# Substitutions in an antibody Fv directed at an anti-sigma factor antagonist

The starting design is an antibody Fv that lays its third heavy-chain loop, CDR-H3, along a β-strand of an anti-sigma factor antagonist from an Actinomycetes bacterium. All structures and binding effects described here are computed; nothing has been measured.

Target sequence: MGVGFEAEVDAGVVRIALSGDLDVSTAPSVEERLVELEDGGAERVILDLRGLGFIDSTGLSLLINADRRARRAGRRVTIVSGTGAPRRILETTGLKGRLDIVEDEPSSADAAEG

Starting design: VH: QVQLVQSGAEVKKPGSSVKVSCKASGGTFSSYSISWVRQAPGQGLEWMGWIRPKDGRTNYAQKFQGRVIITADESSNTAYMELNSLKSEDTAVYYCAKTRLRLSFFSGGLTYPKDQIWGQGTMVTVSS VL: DIVLTQTPLSLPVSLGDQASISCRSSQSLDSSSLFNGLHWYLQKPGQSPKLLIYKVSNRASGVPDRFSGSGSGTDFTLKISRVEAEDLGVYFCSQFHLNGYWTFGAGTKLELK

Predicted starting complex, target first:
């Protein structure tokens, strides 16, 4: 099992679609790539979790750390939870009120809309 | 599939303004930034600025600061570029475009090209 | 800000010739950022520009293999192994910044002798 990481860039907004499993074995690689995009000058990051089938405490720490890095830099991170397992975990862990979470509206922003 | 359809050609006098429209059809407009790029006859491409329709944020090239106004109307799926105080050197084809890069890091590093969508261009002629 | 300098500005050819177009960047494009690569566009007469090569050497969908891109750092090259009539037009190199700023070279007109 692995993790997919697809990024789209649009006028300083970086949309990152994650798929597969975000856990102890995959989160470090995802965070490394995320930090590269942040250091590359991203103004805003949107983390789309709708493609994830699984997320554990290591995956949640990645989200918390990304939010913390962004706040220190005066930037925003928005998390798209969807309606599946990531949404449930974010609700039960109480992170919904701590992180900037939306259900799905930014996903309609995919470039291939035809 | 998404298309960008621009308003028709215009002939303008020096000192006047022009407002070119760019309508998205066959897809969602507000999900993407719209850039404006112009090309004088026989010359290269010159980026003018972009707008993010969702939040109305704009960014303009320094050369056009103070003369260009880029706006968007989500309800009509249309972006507009207004250029003021026209001069003969503003004679050009004006394009709107959507530009994105797509990358996939973990499936062999394959980079997908942005689905760049350009409008057909709008010729603006400024003559005395 | 990055400045892209193309040479030559005009490239007269006969059909079947090999063509080579250079683009030099004012700053190195060797970056850990995945979005600072050099791209090539073709604008055929009467048409809007179309992406030809992205991230130095990757052909866009439908682009024939007679087109190739290469380079690193500040120096980049587009080659056409055998020019066909449909290849005539203006070629632009371009760099696309994460903040949405576009930079274009001045263009190279590929035209018949």
């Amino acid at each position: 099992m692995g993790v997919g990481f697809e990024a789209e860039v649009d006028a300083g907004v970086v949309r990152i679609a994650l798929s597969g499993d975000l856990d102890v074995s995959t989160a470090p690689s995802v965070e490394e790539r995320l930090v590269e995009l942040e250091d590359g000058g991203a103004e805003r990051v949107i983390l789309d979790l709708r493609g994830l089938g699984f997320i554990d405490s290591t995956g949640l720490s990645l989200l918390i750390n990304a939010d913390r890095r962004a706040r220190r830099a005066g930037r925003r991170v928005t998390i798209v939870s969807g309606t599946g397992a990531p949404r449930r975990i974010l609700e039960t862990t109480g992170l919904k009120g701590r992180l900037d979470i939306v259900e799905d509206e930014p996903s309609s922003a995919d470039a291939a809309e035809g | 599939q998404v298309q960008l359809v621009q308003s028709g050609a215009e002939v303008k006098k020096p000192g006047s303004s022009v407002k070119v429209s760019c309508k998205a059809s066959g897809g969602t407009f507000s999900s993407y930034s719209i850039s404006w790029v112009r090309q004088a006859p026989g010359q290269g491409l010159e980026w003018m600025g972009w707008i993010r329709p969702k939040d109305g944020r704009t960014n303009y090239a320094q050369k056009f600061q103070g003369r260009v106004i880029i706006t968007a109307d989500e309800s009509s799926n249309t972006a507009y570029m207004e250029l003021n105080s026209l001069k003969s050197e503003d004679t050009a084809v004006y394009y709107c475009a959507k530009t994105r890069l797509r990358l996939s890091f973990f499936s062999g590093g394959l980079t997908y090209p942005k689905d760049q969508i350009w409008g057909q261009g709008t010729m603006v002629t400024v003559s005395s | 800000d990055i400045v892209l300098t193309q040479t030559p500005l005009s490239l007269p050819v006969s059909l079947g010739d090999q063509a080579s177009i250079s683009c030099r960047s004012s700053q190195s494009l060797d970056s850990s950022s995945l979005f600072n690569g050099l791209h090539w566009y073709l604008q055929k007469p009467g048409q809007s520009p179309k992406l030809l090569i992205y991230k130095v050497s990757n052909r866009a969908s439908g682009v024939p293999d007679r087109f190739s891109g290469s380079g690193s750092g500040t120096d980049f090259t587009l080659k056409i192994s055998r020019v066909e009539a449909e290849d005539l037009g203006v070629y632009f190199c371009s760099q696309f910044h994460l903040n949405g700023y576009w930079t274009f070279g001045a263009g190279t007109k590929l035209e018949l002798k």

Numbering runs sequentially along the heavy chain (HC), light chain (LC) and target. HC Leu101, Leu103 and Phe105 form backbone hydrogen bonds with target Val9, Ala7 and Phe5, like a neighbouring strand in a sheet. HC Arg100 and Arg102 pair with target Glu8, HC Arg52 and Arg57 pair with target Glu43, and HC Ser33 hydrogen-bonds to target Asp10. HC Trp50 rests against target Ala11, while LC Phe35 and Leu98 cover target Val9.

Each round modifies the baseline, the highest-ranking design at that point.

## Round 1: HC Thr99→His and Phe105→Tyr

With HC Thr99→His and Phe105→Tyr, the design ranks far lower than the baseline. The original threonine grazes target Val9 and Asp10, and the phenylalanine lies against target Phe5 and Arg33. Both replacements add bulk and might crowd the strand pairing, but the variant cannot be placed reliably, so the cause is uncertain.

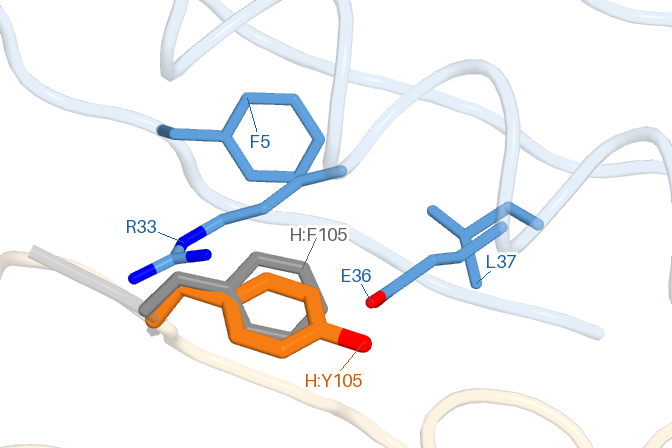
HC Phe105→Tyr, with the old side chain in gray, the new in orange, and target Phe5, Arg33, Glu36 and Leu37 in blue. Here and below, any dashes link polar atoms that lie close in one sampled model; the description keeps to bonds found in a majority of the models.

## Round 2: HC Leu103→Asn and LC Ser32→Lys

The predicted effect of HC Leu103→Asn with LC Ser32→Lys is strongly negative. In the baseline, the leucine's backbone bonds to target Ala7, and the serine only brushes target Glu36. Asparagine favors strands less than leucine does and may weaken the pairing, although no dependable model of this complex emerges.

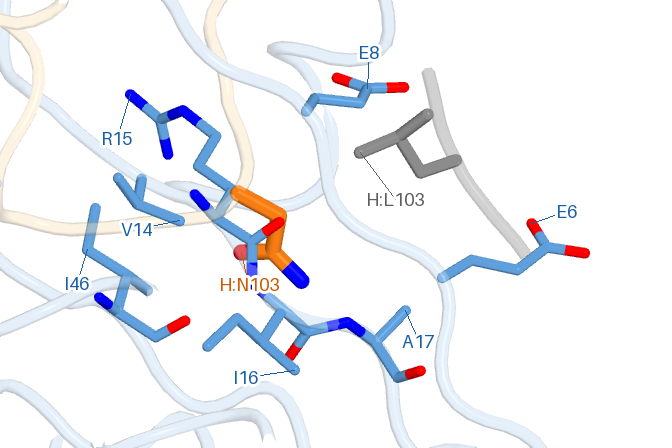
HC Leu103→Asn, superimposed on the earlier pose, with target Glu6, Glu8, Val14 and Ile16.

## Round 3: HC Ser31→Pro and LC Gly100→Tyr

Predicted affinity is lower after HC Ser31→Pro and LC Gly100→Tyr. The original residues make only marginal contact with target Asp10 and Ala11, respectively. Adding proline or removing glycine could distort a loop, but the variant's binding geometry remains unresolved.

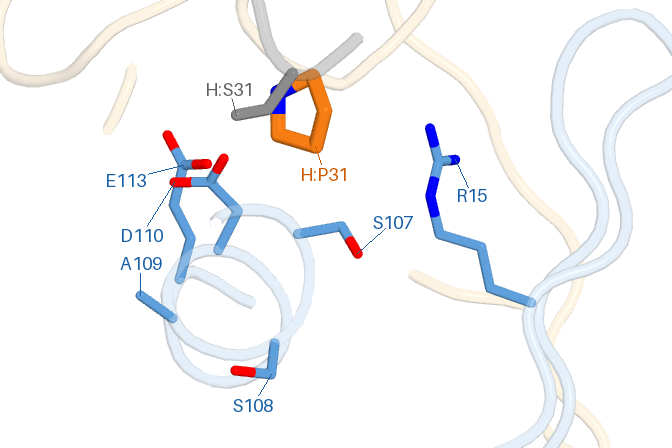
HC Ser31→Pro with target Arg15, Ser108 and Asp110.

## Round 4: HC Ser104→Gly and Pro113→Lys, LC Ser33→His and Leu98→Gln

Together, HC Ser104→Gly, HC Pro113→Lys, LC Ser33→His and LC Leu98→Gln rank higher and give a new baseline. LC His33 settles against target Gly40, which serine scarcely reaches. LC Gln98 keeps the backbone bond to target Gly12, loses contact with target Gly41 and offers its amide to the backbone of target Leu37.

HC Gly104 stays marginal, and HC Lys113 makes no lasting contact. Elsewhere, LC Leu34 reaches target Glu36, while HC Arg102 loses its salt bridge and HC Phe106 some packing. The light-chain gains may outweigh these losses, but no single substitution can be credited.

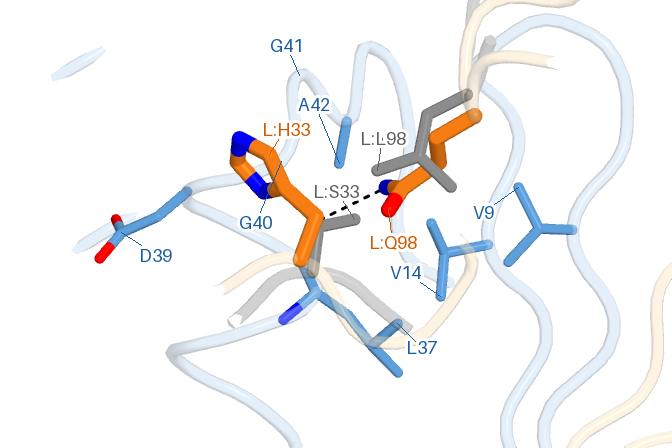
LC Leu98→Gln and Ser33→His with target Val9, Leu37, Gly40 and Gly41.

## Round 5: HC Leu103→Ile and Gly104→Thr

HC Leu103→Ile and Gly104→Thr have a positive predicted effect, and both are carried forward. The contacts do not explain the gain: isoleucine keeps the backbone bond to target Ala7, threonine still only skims target Phe5 and Glu6, and HC Phe106 leaves target Gly4. Both new residues are β-branched, which may steady the extended conformation needed for strand pairing.

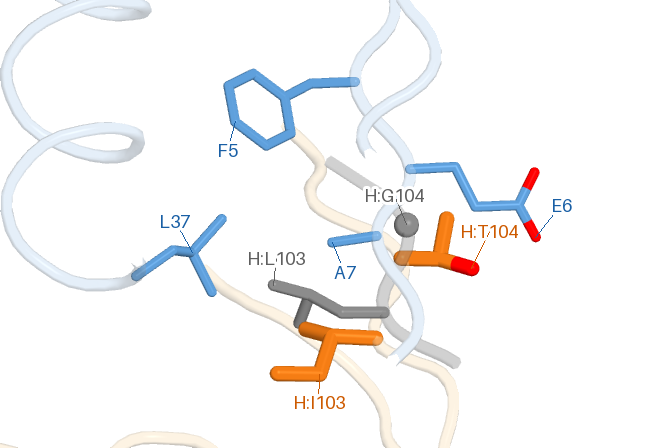
HC Leu103→Ile and Gly104→Thr with target Phe5, Glu6 and Ala7.

## Round 6: HC Phe105→Ile and LC Asn99→Thr

The variant carrying HC Phe105→Ile and LC Asn99→Thr ranks lower. In the baseline, HC Phe105 now spans target Phe5, Arg33 and Leu37. The shorter isoleucine keeps the backbone bond but misses target Leu37, and a baseline salt bridge between HC Lys54 and target Glu105 also disappears. New contacts from LC Thr99 to target Gly41 and LC Leu34 to target Arg33 apparently do not compensate.

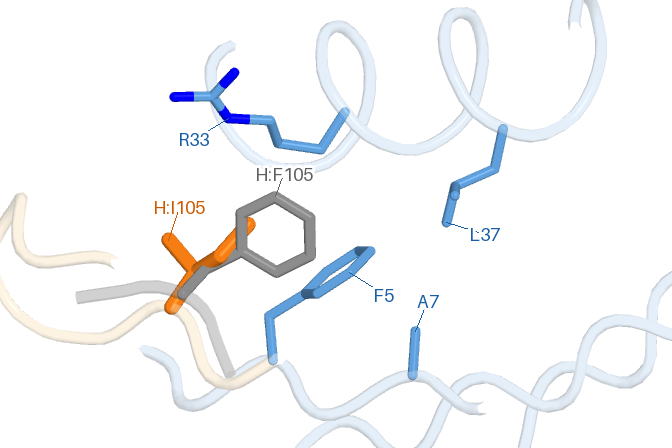
HC Phe105→Ile with target Phe5, Ala7, Arg33 and Leu37.

## Round 7: HC Thr28→Ser, Ser31→Asp, Tyr32→Phe and Arg52→Tyr

Combining HC Thr28→Ser, Ser31→Asp, Tyr32→Phe and Arg52→Tyr gives much lower predicted affinity. Contacts at the first three positions are unchanged. HC Tyr52, however, loses arginine's salt bridge to target Glu43, its packing against target Val13 and its hydrogen bond to target Ala11, which HC Arg57 takes over. The HC Lys54 salt bridge and the bond from LC Gln98 to target Gly12 also go. Removing the arginine is the likeliest cause, though it is not isolated.

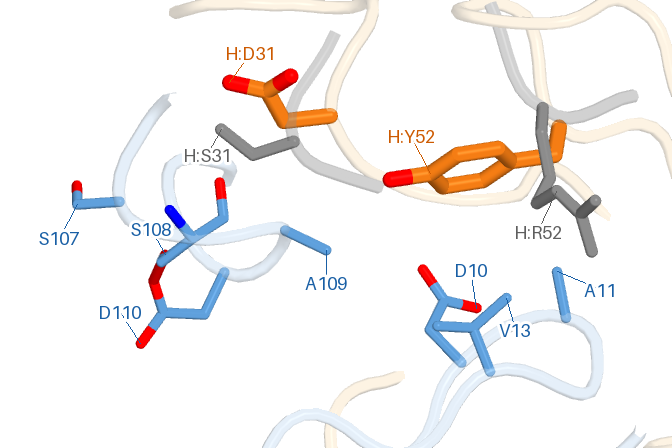
HC Arg52→Tyr and Ser31→Asp with target Asp10, Ala11, Val13 and Ser108.

## Round 8: HC Arg52→Tyr and Phe105→Ile

Pairing HC Arg52→Tyr with Phe105→Ile has a large negative predicted effect. The tyrosine finds a hydrogen bond to target Arg15, but a neutral ring cannot replace the charge pairing with target Glu43. Isoleucine again falls short of target Leu37, and HC Lys54 loses its salt bridge. The drop exceeds that of round 6, suggesting a separate cost for losing arginine.

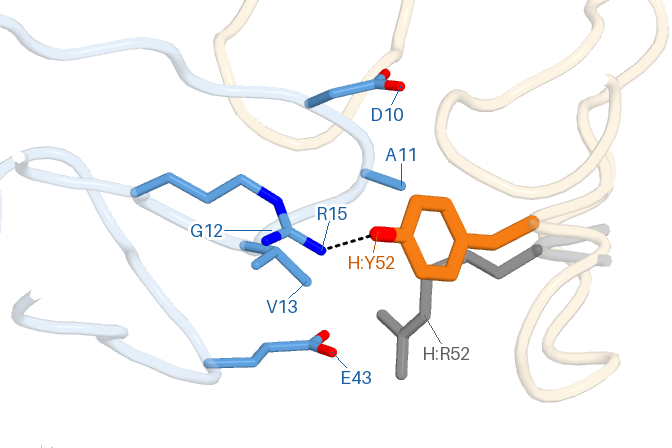
HC Arg52→Tyr with target Ala11, Val13, Arg15 and Glu43.

## Round 9: HC Gly27→Ile and LC His33→Tyr

With HC Gly27→Ile and LC His33→Tyr, predicted affinity is lower. The baseline histidine hydrogen-bonds to the backbone of target Asp39, whereas tyrosine merely leans on target Asp39 and Gly40. HC Ile27 gains a glancing contact with target Asp110, and HC Tyr32 meets target Ser108. This target loop may reward a well-placed hydrogen bond more than bulk, though losing glycine's flexibility could also matter.

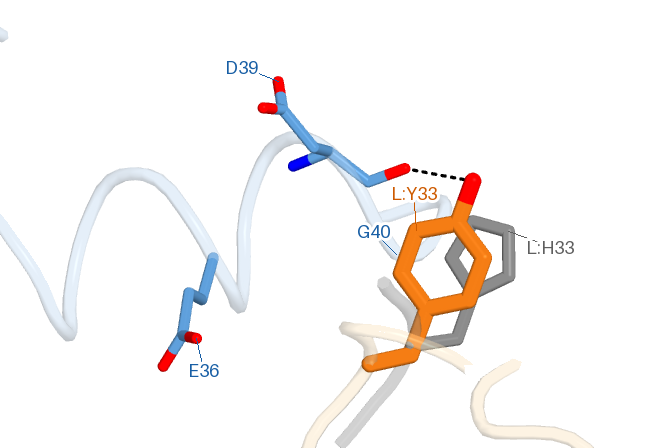
LC His33→Tyr with target Glu36, Asp39 and Gly40.

## Round 10: HC Tyr32→His and LC Leu34→Lys

The predicted effect of HC Tyr32→His and LC Leu34→Lys is negative. Histidine gains a hydrogen bond to target Glu8, where tyrosine only grazes target Asp10. Lysine, however, gives up leucine's packing against target Leu37, and the HC Lys54 salt bridge is lost. A charged side chain probably suits that nonpolar spot on the helix poorly.

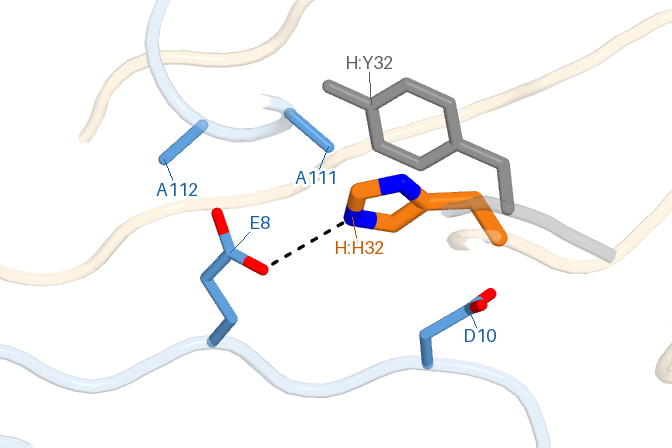
HC Tyr32→His with target Glu8, Asp10, Ala111 and Ala112.

## Round 11: HC Arg52→Leu and LC Asn99→Ser

HC Arg52→Leu with LC Asn99→Ser ranks far lower. Leucine's side chain can form neither the salt bridge to target Glu43 nor the hydrogen bond to target Ala11, and it hardly reaches the surface. HC Lys54 again parts from target Glu105, while LC position 99 stays peripheral. Alongside the tyrosine variants, this suggests that arginine's length and charge both matter.

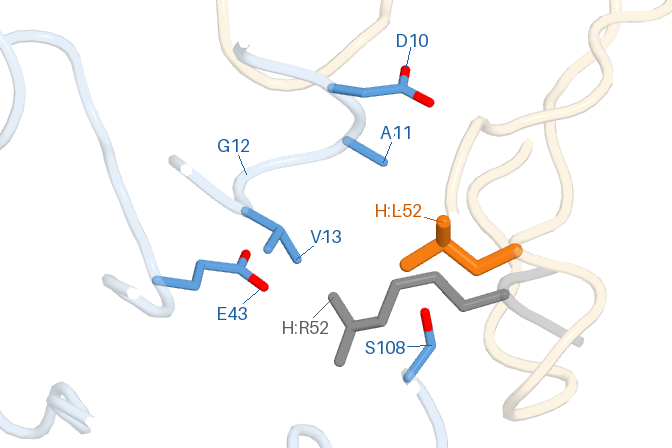
HC Arg52→Leu with target Asp10, Ala11, Val13 and Glu43.

## Round 12: HC Phe105→Ile and LC Gln98→Val

Introducing HC Phe105→Ile and LC Gln98→Val lowers predicted affinity. Target Leu37 loses both the phenyl ring's packing and the glutamine's hydrogen bond. Valine retains the contacts with target Val9 and Gly12 but trades target Val14 and Gly40 for Gly41, and HC Arg102 loses its packing against target Glu8. Either substitution could contribute.

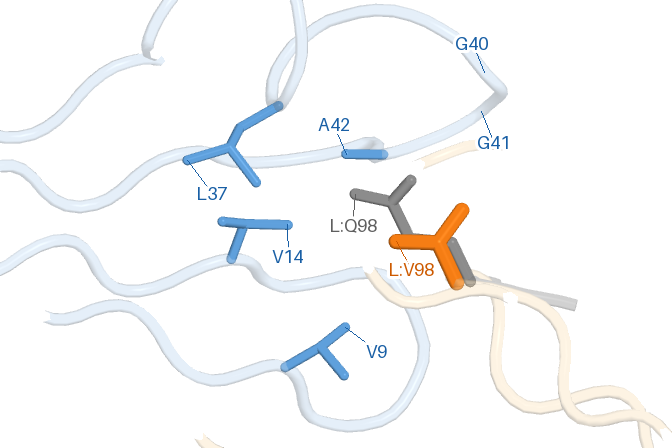
LC Gln98→Val with target Val9, Val14, Leu37 and Gly41.

## Round 13: HC Ser30→His and LC Gln98→Val

Predicted affinity is higher with HC Ser30→His and LC Gln98→Val, and this variant becomes the baseline. HC position 30 has no persistent contact before or after. Valine keeps the backbone bond to target Gly12 and rests on target Gly41 and Ala42, giving up glutamine's other contacts. A compact side chain may suit this glycine-rich loop, but the contacts do not clearly explain the gain. The result points to HC Ile105 as the likelier liability in round 12.

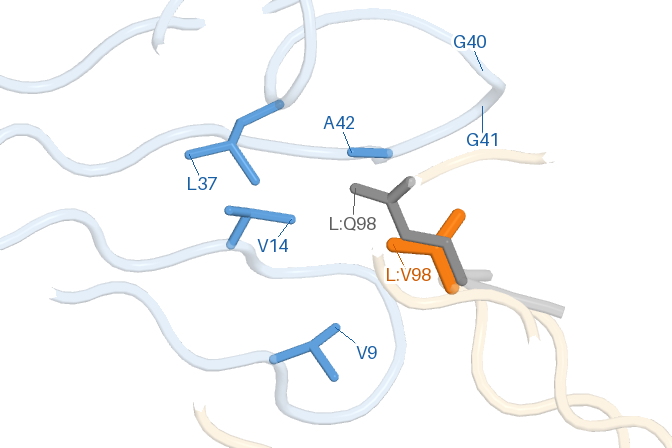
LC Gln98→Val with target Val9, Leu37, Gly41 and Ala42.

## Round 14: LC Phe35→Thr and Asn99→Thr

LC Phe35→Thr and Asn99→Thr have a strongly negative predicted effect. The phenylalanine bridges strand and helix, touching target Ala7, Glu8, Val9, Val14 and Leu37; threonine reaches only target Val9. Nearby LC His33 loses its hydrogen bonds to the backbone of target Leu37 and Asp39, suggesting that the ring also positions its own loop. Added packing, including LC Thr99 against target Gly41, seems insufficient to replace it.

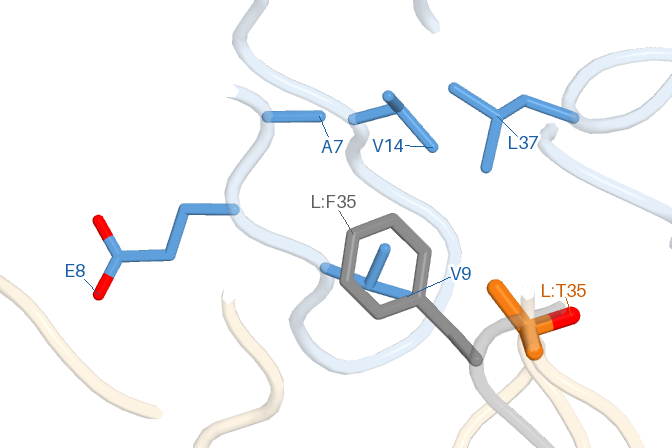
LC Phe35→Thr with target Ala7, Glu8, Val9, Val14 and Leu37.

## Round 15: HC Phe105→Ile and Lys114→Ala

After HC Phe105→Ile and Lys114→Ala, the design ranks far lower. Isoleucine once more loses target Leu37, and LC Phe35 slips off target Val14. HC position 114 has no stable contact in either form, so the contacts do not fully account for so large a drop. An indirect effect on the shape of CDR-H3 is possible.

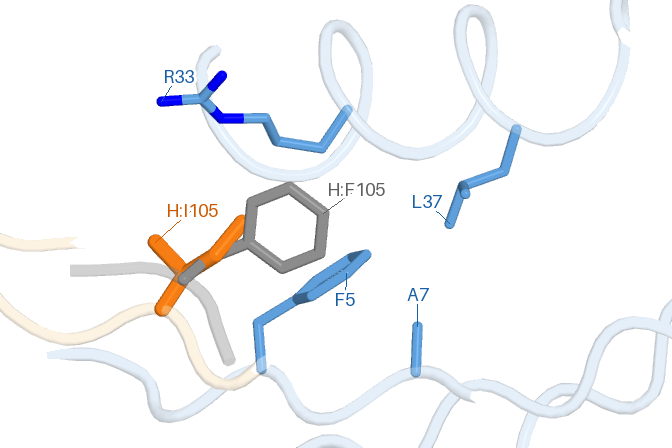
HC Phe105→Ile with target Phe5, Arg33 and Leu37.

## The final design and what the predictions favor

The round 13 design is the best overall and ranks far higher than the start, with a confidently predicted interface. It carries HC Ser30→His, Leu103→Ile, Ser104→Thr and Pro113→Lys, plus LC Ser33→His and Leu98→Val.

Final design: VH: QVQLVQSGAEVKKPGSSVKVSCKASGGTFHSYSISWVRQAPGQGLEWMGWIRPKDGRTNYAQKFQGRVIITADESSNTAYMELNSLKSEDTAVYYCAKTRLRITFFSGGLTYKKDQIWGQGTMVTVSS VL: DIVLTQTPLSLPVSLGDQASISCRSSQSLDSSHLFNGLHWYLQKPGQSPKLLIYKVSNRASGVPDRFSGSGSGTDFTLKISRVEAEDLGVYFCSQFHVNGYWTFGAGTKLELK

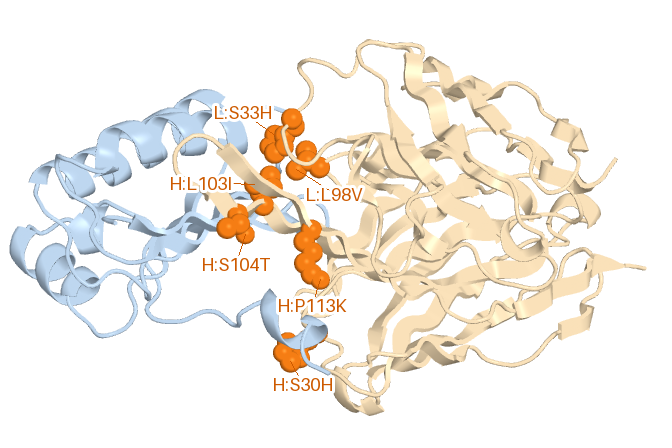
The final complex, with the target in pale blue, the binder in pale orange and side chains that differ from the start as orange spheres.

The predictions favor an extended CDR-H3 that pairs with target Phe5, Ala7 and Val9, with β-branched residues at HC positions 103 and 104. They favor phenylalanine at HC 105 and LC 35, and leucine at LC 34, to cover the nonpolar surface around target Leu37. Long, positive side chains suit the surrounding acids, especially HC Arg52 at target Glu43, supported by HC Arg57, Lys54 and Arg102. At the end of the target helix, histidine at LC 33 supplies hydrogen bonds to the backbone, while LC 98 accepts several side chains, including compact valine.

Because substitutions always come in groups, these individual preferences are inferences. The most consistent predicted warnings are against replacing HC Arg52 with a neutral residue and shrinking either of the two phenylalanines. Charge at LC 34, a bulkier ring at LC 33 and a poor strand former at HC 103 also appear best avoided.